# Mutating a minibinder against a Bursaphelenchus LIM domain protein

The target was a LIM zinc-binding domain-containing protein from Bursaphelenchus.

Target sequence: MECAICQQRIVEQFALKAIGRYFHDECLRCSCCNGVLAEISRIFYHRDMLILCLTDYMRLYGKWGHCERCEKLIAPVEWVIKVNEYRFHVDCFDCYDCKTRFCVGDTCYVKDNRILCQSDYVKSCLV

Starting minibinder: PPPPPRRVLLYNYALPDPEDIVLVLRVPRPPARRDPRGRLIYIVYRDPEVERRGDLYVYIEYVEIYRGDRVYRYQLPPIYVPVRN

Predicted starting complex, target first:
């Protein structure tokens, strides 16, 4: 059993195995930042002969989008709120009527293609 | 009828391409042993098969034990890896 990076025999009790190869713990590193991947996660990313951590993988190959509210960019690694096909920055997602921002776990309503908090939704239903 | 309420949840904007994801396994160094007849006995860990089941990637690993001319193949318990949400 030889390390695919340094080509030396692995004499340690355990080895890392990935992509049909064996590695020392310290030899499996991101091609961009040189970070030791085993210290970060149980997974890494392999594309175009590169061995990558999540951050560098997303920087090179991640798709960018736009926030439906502010129309500014959403980076591939950002967290977003989804409504149907639309995506919003966390800080751009508020009630249409009262402009209060939502917290994670809050309830919202979609009425007439508008996002409403519970109280404003109830008000909109009163005749 | 009134529309159902929606819960505000966070999602990653982009997900990795599944073909680019690699699971790293920590495996014991294979022992070099001989049977009573002097034949080598060694263990080979094969690359896992991967499939997506909902919000999980399921990795199925096989172990092969070589003893003389015979190969015994065993399936290890699957490993479940979340799709980052």
């Amino acid at each position: 059993m030889e390390c695919a990076i340094c080509q030396q025999r692995i004499v340690e009790q355990f080895a890392l195995k990935a992509i049909g190869r064996y590695f020392h713990d310290e030899c499996l590193r991101c091609s961009c930042c040189n970070g030791v991947l085993a210290e970060i996660s149980r997974i890494f990313y392999h594309r175009d002969m590169l061995i990558l951590c999540l951050t560098d993988y997303m920087r090179l190959y991640g798709k960018w989008g736009h926030c439906e509210r502010c129309e500014k960019l959403i980076a591939p690694v950002e967290w977003v709120i989804k409504v149907n096909e639309y995506r919003f920055h966390v800080d751009c997602f508020d009630c249409y009527d009262c402009k209060t921002r939502f917290c994670v776990g809050d309830t919202c309503y979609v009425k007439d293609n508008r996002i409403l908090c519970q109280s404003d939704y109830v008000k909109s239903c009163l005749v | 009828p009134p529309p159902p309420p929606r819960r505000v949840l966070l999602y990653n904007y982009a997900l990795p391409d599944p073909e680019d994801i690699v699971l790293v396994l920590r495996v014991p160094r294979p022992p070099a042993r001989r049977d009573p007849r002097g034949r080598l006995i060694y263990i080979v860990y094969r690359d896992p098969e991967v499939e997506r089941r909902g919000d999980l990637y399921v990795y199925i690993e096989y172990v092969e034990i070589y003893r003389g001319d015979r190969v015994y193949r065993y399936q290890l318990p699957p490993i479940y890896v979340p799709v980052r949400n």

Every structure and effect described here was computed, and none was measured.

Trial 1. Phenylalanine in place of the binder's Tyr11 was predicted to make it a less potent binder than the starting design. Tyr11 had formed a backbone hydrogen bond with target Val80 and rested against Lys82. The mutant could not be placed reliably, so contacts offered no explanation.

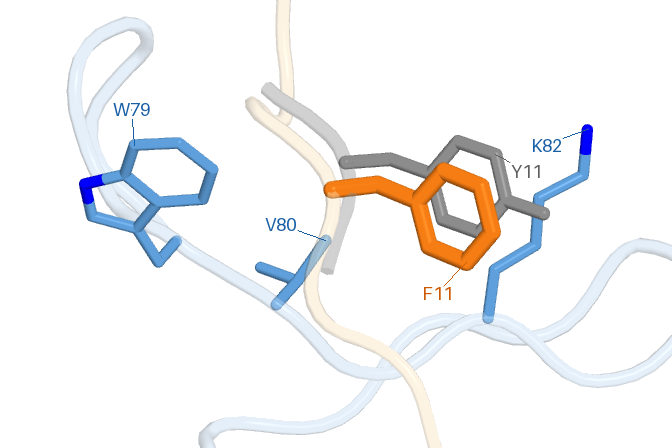
Phenylalanine in place of Tyr11 near target Trp79, Val80 and Lys82, with the old side chain gray, the new one orange and target residues blue. Throughout, dashed lines are the polar contacts of just the one model drawn; the text follows the consensus of the predictions, so the two can differ.

Trial 2. With serine in place of Asp47, the binder was expected to hold the target less avidly than the starting design. Asp47 had hydrogen-bonded to the backbone of target Gly20, but the mutant's position was too uncertain to show whether that mattered.

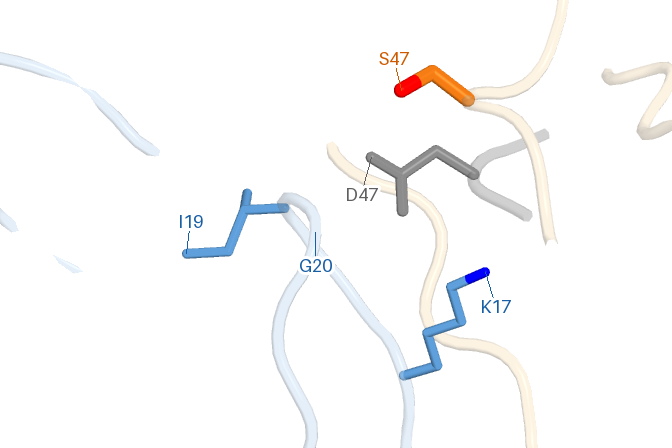
Serine in place of Asp47, near target Lys17, Ile19 and Gly20.

Trial 3. With phenylalanine in place of Tyr11, leucine in place of Val24 and glutamine in place of Leu25, predicted affinity rose, making this the best design so far. Leu24 kept valine's contacts with target Leu16, Leu28, Arg42 and Phe44 and also reached Ala38, perhaps filling this largely hydrophobic patch better. Phe11 and Gln25 retained their predecessors' contacts. No mutation could be credited alone, though Phe11 had been unfavorable by itself.

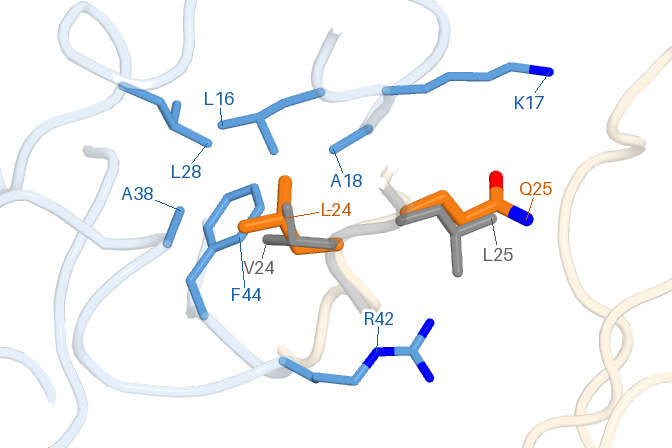
Leucine in place of Val24 and glutamine in place of Leu25, near target Leu16, Lys17, Ala38 and Phe44.

Trial 4. Putting leucine in place of Val8, in the binder's first strand, tightened modelled binding, and the mutation was kept. Leu8 still met target Phe93, Phe102, Asp106 and Cys108, but lost Ile81. A longer hydrophobic side chain may suit the two aromatic rings, although no new contact explained the gain.

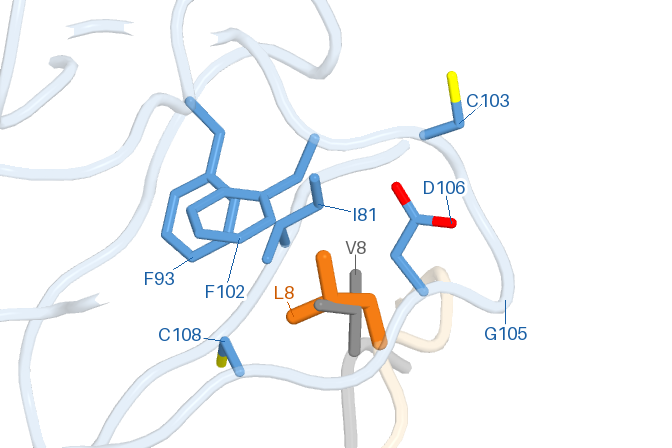
Leucine in place of Val8, near target Ile81, Phe93, Phe102 and Cys108.

Trial 5. Tryptophan in place of Arg6, alanine in place of Leu10 and glycine in place of Leu23 were together predicted to reduce affinity sharply. No dependable complex emerged. Leu10 had lain against target Trp79 and Val104, and Leu23 against Arg42 and Ile43, so shrinking both may have cost hydrophobic contact. Replacing Arg6, which had hydrogen-bonded to target Asn84, could also have contributed.

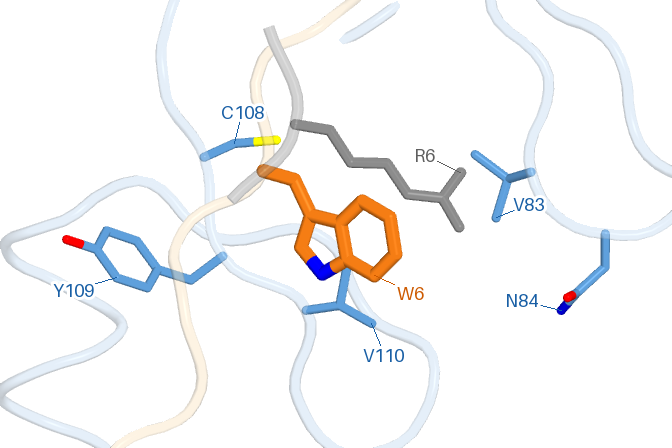
Tryptophan in place of Arg6, near target Asn84, Cys108 and Val110.

Trial 6. Leucine in place of Ala14, with glutamate in place of Asp20, left the binder far less potent in the prediction than the best design so far. Glu20 kept all of aspartate's contacts. Leu14 lost the backbone hydrogen bond to target Pro76 and lay against Tyr57, Met58 and Gly62, suggesting that its bulk displaced the loop. The binder's first strand also let go of target Gly105.

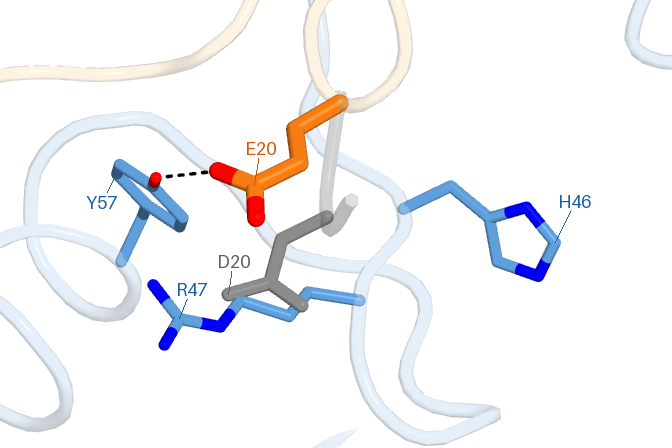
Glutamate in place of Asp20, near target His46, Arg47 and Tyr57.

Trial 7. A binder with arginine in place of Leu8, methionine in place of Pro16 and tyrosine in place of Asp17 was expected to bind less avidly. Arg8 left the hydrophobic site at target Phe93 and Phe102 and sat near Lys82, a like charge. Met16 lost target Tyr45 and Tyr57, while Tyr17 could not keep the salt bridge to Arg47. Any of these might have hurt.

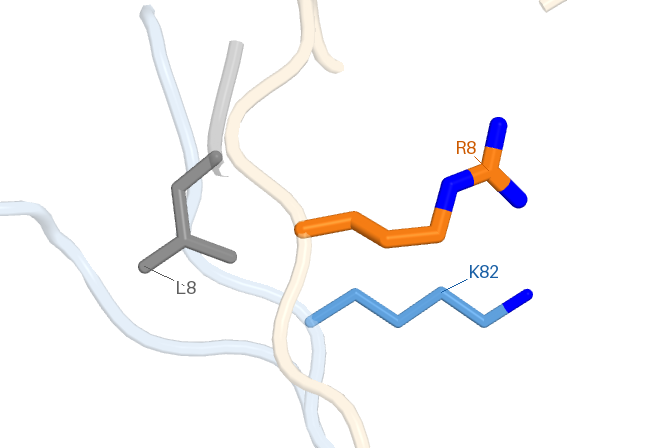
Arginine in place of Leu8 near target Lys82, with the old binder laid onto the new pose.

Trial 8. With glutamate in place of Phe11 and histidine in place of Arg84, computed affinity sank far below the best design so far. Glu11 still met target Val80 and Lys82, while His84 lost arginine's contact with Lys63. Binder Ala14 also slipped off target Met58, and Leu23 off Ile43, but these changes did not readily explain so large a drop.

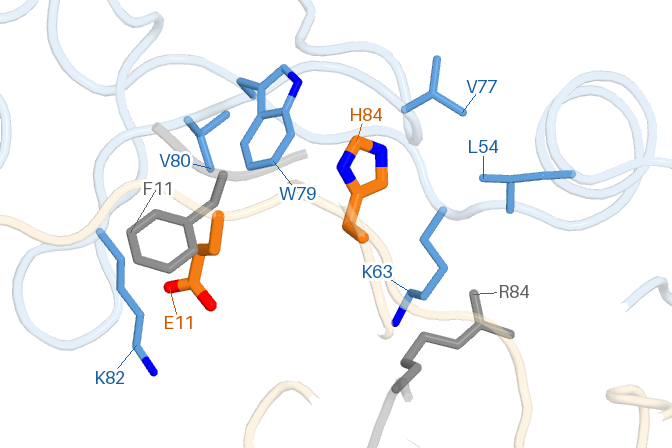
Glutamate in place of Phe11 and histidine in place of Arg84, with target Lys63, Val80 and Lys82.

Trial 9. Introducing alanine in place of Leu23, phenylalanine in place of Arg26 and valine in place of Ile79 made predicted binding much weaker. The binder's placement was uncertain. Phenylalanine could not replace Arg26's salt bridge to target Asp25, and the other mutations shortened side chains that had touched target Arg42, so several causes were plausible.

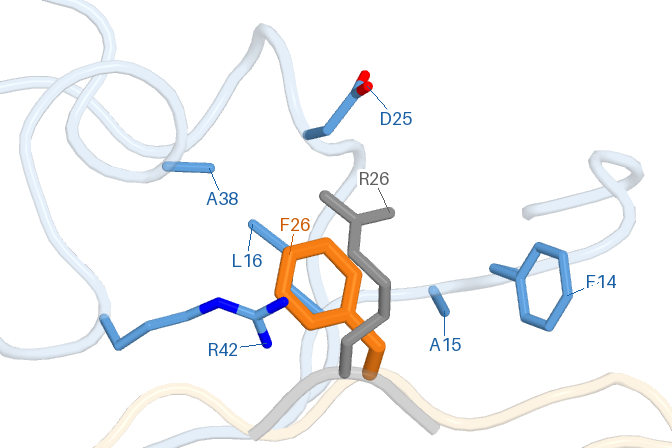
Phenylalanine in place of Arg26, near target Phe14, Leu16 and Asp25.

Trial 10. Glutamine in place of Asp20 was predicted to reduce affinity greatly. The backbone hydrogen bond to target His46 survived, but the salt bridge to Arg47 and the hydrogen bond to Tyr57 disappeared, as did the first strand's contacts with Gly105. Charge probably mattered here, though it may not suffice: Glu20 had kept both bonds in a design that also fared poorly.

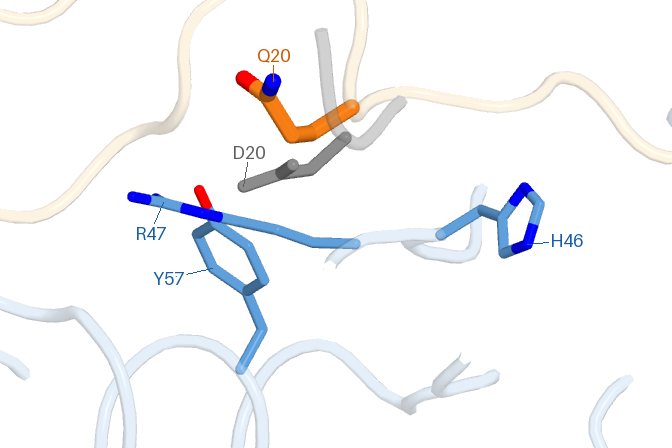
Glutamine in place of Asp20, near target His46, Arg47 and Tyr57.

Trial 11. Valine in place of Arg6 left the binder about equally potent in the prediction, and was not kept. Val6 gave up target Asn84 and Val110 but retained the backbone hydrogen bond to Cys108, suggesting that arginine's side chain was dispensable.

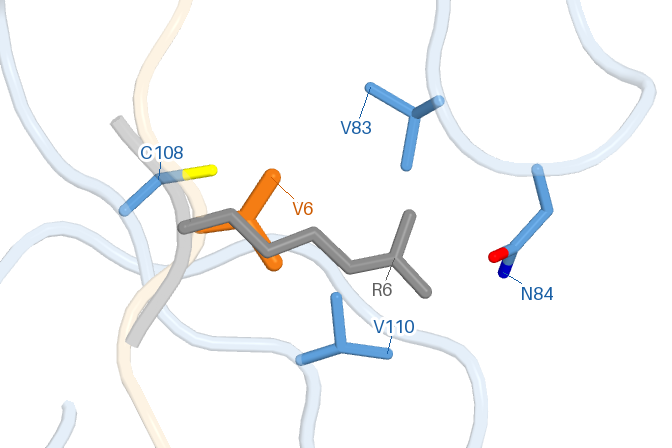
Valine in place of Arg6, near target Asn84, Cys108 and Val110.

Trial 12. With arginine in place of Gln25, lysine in place of Arg26 and leucine in place of Val81, the binder was expected to bind far less avidly. Arg25 and Lys26 preserved the old contacts, including the salt bridge to target Asp25. However, Leu81 only grazed target Ile43, binder Leu23 lost Arg42 and Ile43, and Leu24 lost a hydrogen bond to Arg42. That region had apparently loosened.

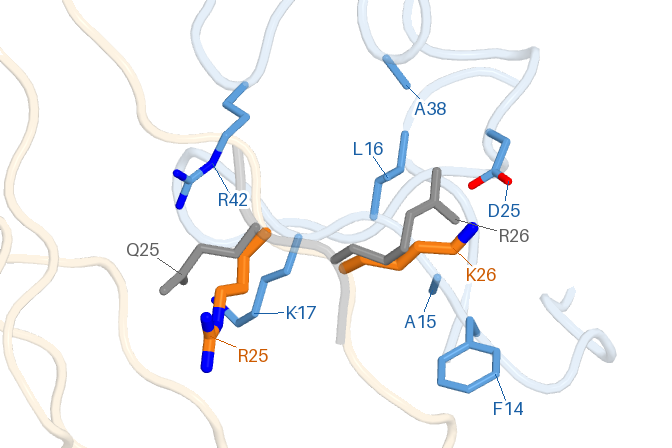
Arginine in place of Gln25 and lysine in place of Arg26, near target Phe14, Lys17 and Asp25.

Trial 13. With valine in place of Arg6 and glycine in place of Ala14, modelled affinity climbed above the best design so far, and both were kept. Val6 now touched target Val83. Gly14 shed alanine's side-chain contacts but held the backbone hydrogen bond to target Pro76, while binder Leu9 gained one to Lys82. Since Val6 alone had been neutral, glycine's flexibility may have helped the loop settle.

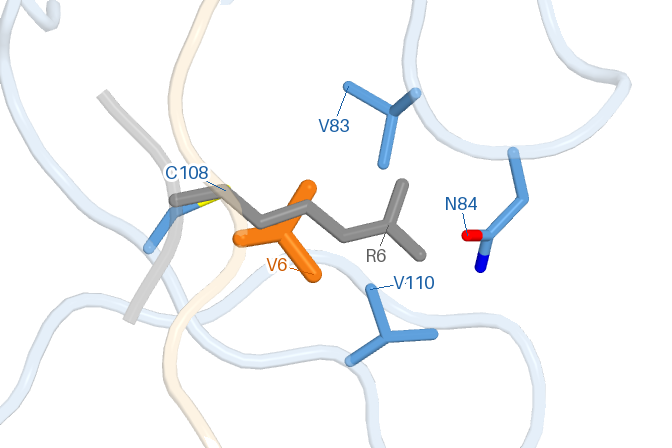
Valine in place of Arg6, near target Val83, Asn84 and Cys108.

Trial 14. Adding phenylalanine in place of Leu9, aspartate in place of Gly14 and aspartate in place of Arg37 made predicted binding tighter, and all were carried forward. Asp14 kept the bond to target Pro76, touched Met58 and hydrogen-bonded to the backbone of Lys63. Phe9 lost the bond to target Lys82, and position 37 had no lasting contact before or after. Asp14 seemed the likeliest contributor, but was never tested alone.

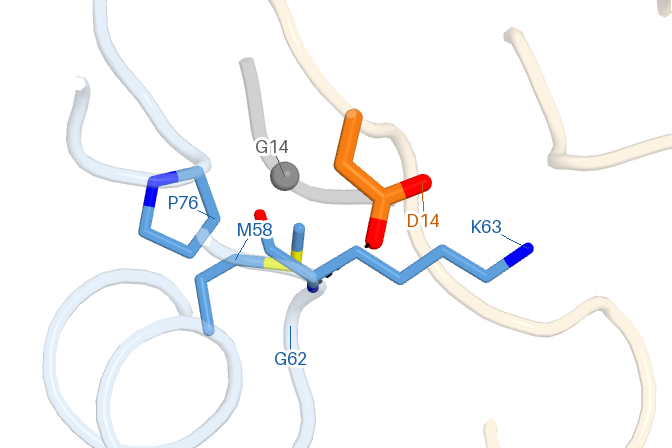
Aspartate in place of Gly14, near target Met58, Lys63 and Pro76.

Trial 15. Aspartate in place of Phe9, asparagine in place of Asp17 and glycine in place of Pro28 were predicted to reduce affinity steeply. Contacts at positions 9 and 17 hardly changed. Gly28 largely lost proline's contact with target Phe14, and neighboring binder Val27 came away from Lys17 and Tyr22, perhaps because the strand became more flexible.

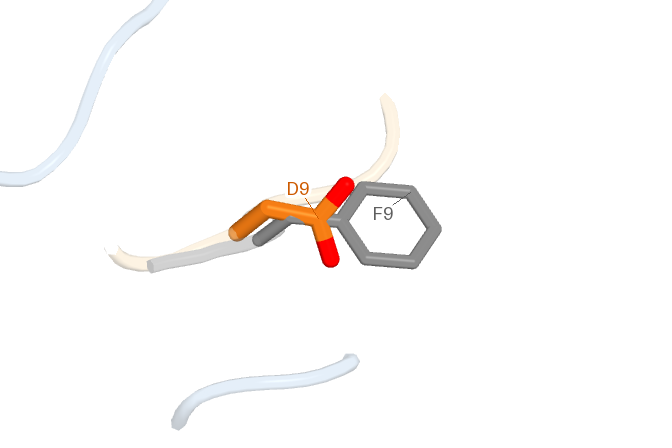
Aspartate in place of Phe9, with no target residue close enough to be drawn.

Trial 16. Leucine in place of Pro5, asparagine in place of Leu10 and phenylalanine in place of Pro16 produced a far less potent binder in the prediction. Leu5 lost target Tyr109, polar Asn10 lost Val104, and Phe16 traded Met58 for Leu54. Binder Leu8 also lost target Gly105 and Cys108. Poorer hydrophobic fit was a plausible shared cause.

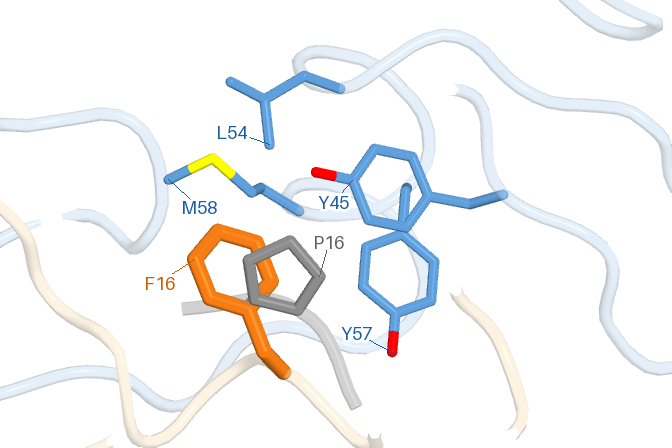
Phenylalanine in place of Pro16, near target Tyr45, Leu54, Tyr57 and Met58.

The best design overall came from trial 14, with a confidently modelled interface and predicted binding far stronger than at the start. It carried Val6, Leu8, Phe9, Phe11, Asp14, Leu24, Gln25 and Asp37.

Final sequence: PPPPPVRLFLFNYDLPDPEDIVLLQRVPRPPARRDPDGRLIYIVYRDPEVERRGDLYVYIEYVEIYRGDRVYRYQLPPIYVPVRN

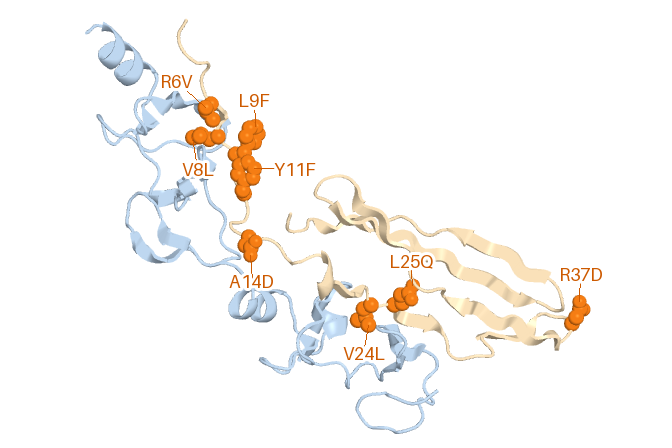
The final complex, with the target pale blue, the binder pale orange and side chains that differ from the start as orange spheres.

The predictions favor an extended binder that makes backbone hydrogen bonds along the target. The clearest side-chain preferences, from single mutations, are leucine at binder position 8, against target Phe93 and Phe102, and aspartate at 20, facing Arg47 and Tyr57. Position 6 tolerates valine as well as arginine.

Combined mutations suggest, less firmly, leucines at binder positions 10, 23 and 24, prolines at 5, 16 and 28, arginine at 26 opposite target Asp25, and glycine or aspartate at 14 beside target Pro76. Binder Tyr13, never mutated, also sits among many target residues, including Trp64 and Ile74. The predictions disfavor neutralizing Asp20 and, more tentatively, placing a charge at 8, adding hydrophobic bulk at 14, or swapping the leucines at 10 and 23 for small or polar residues.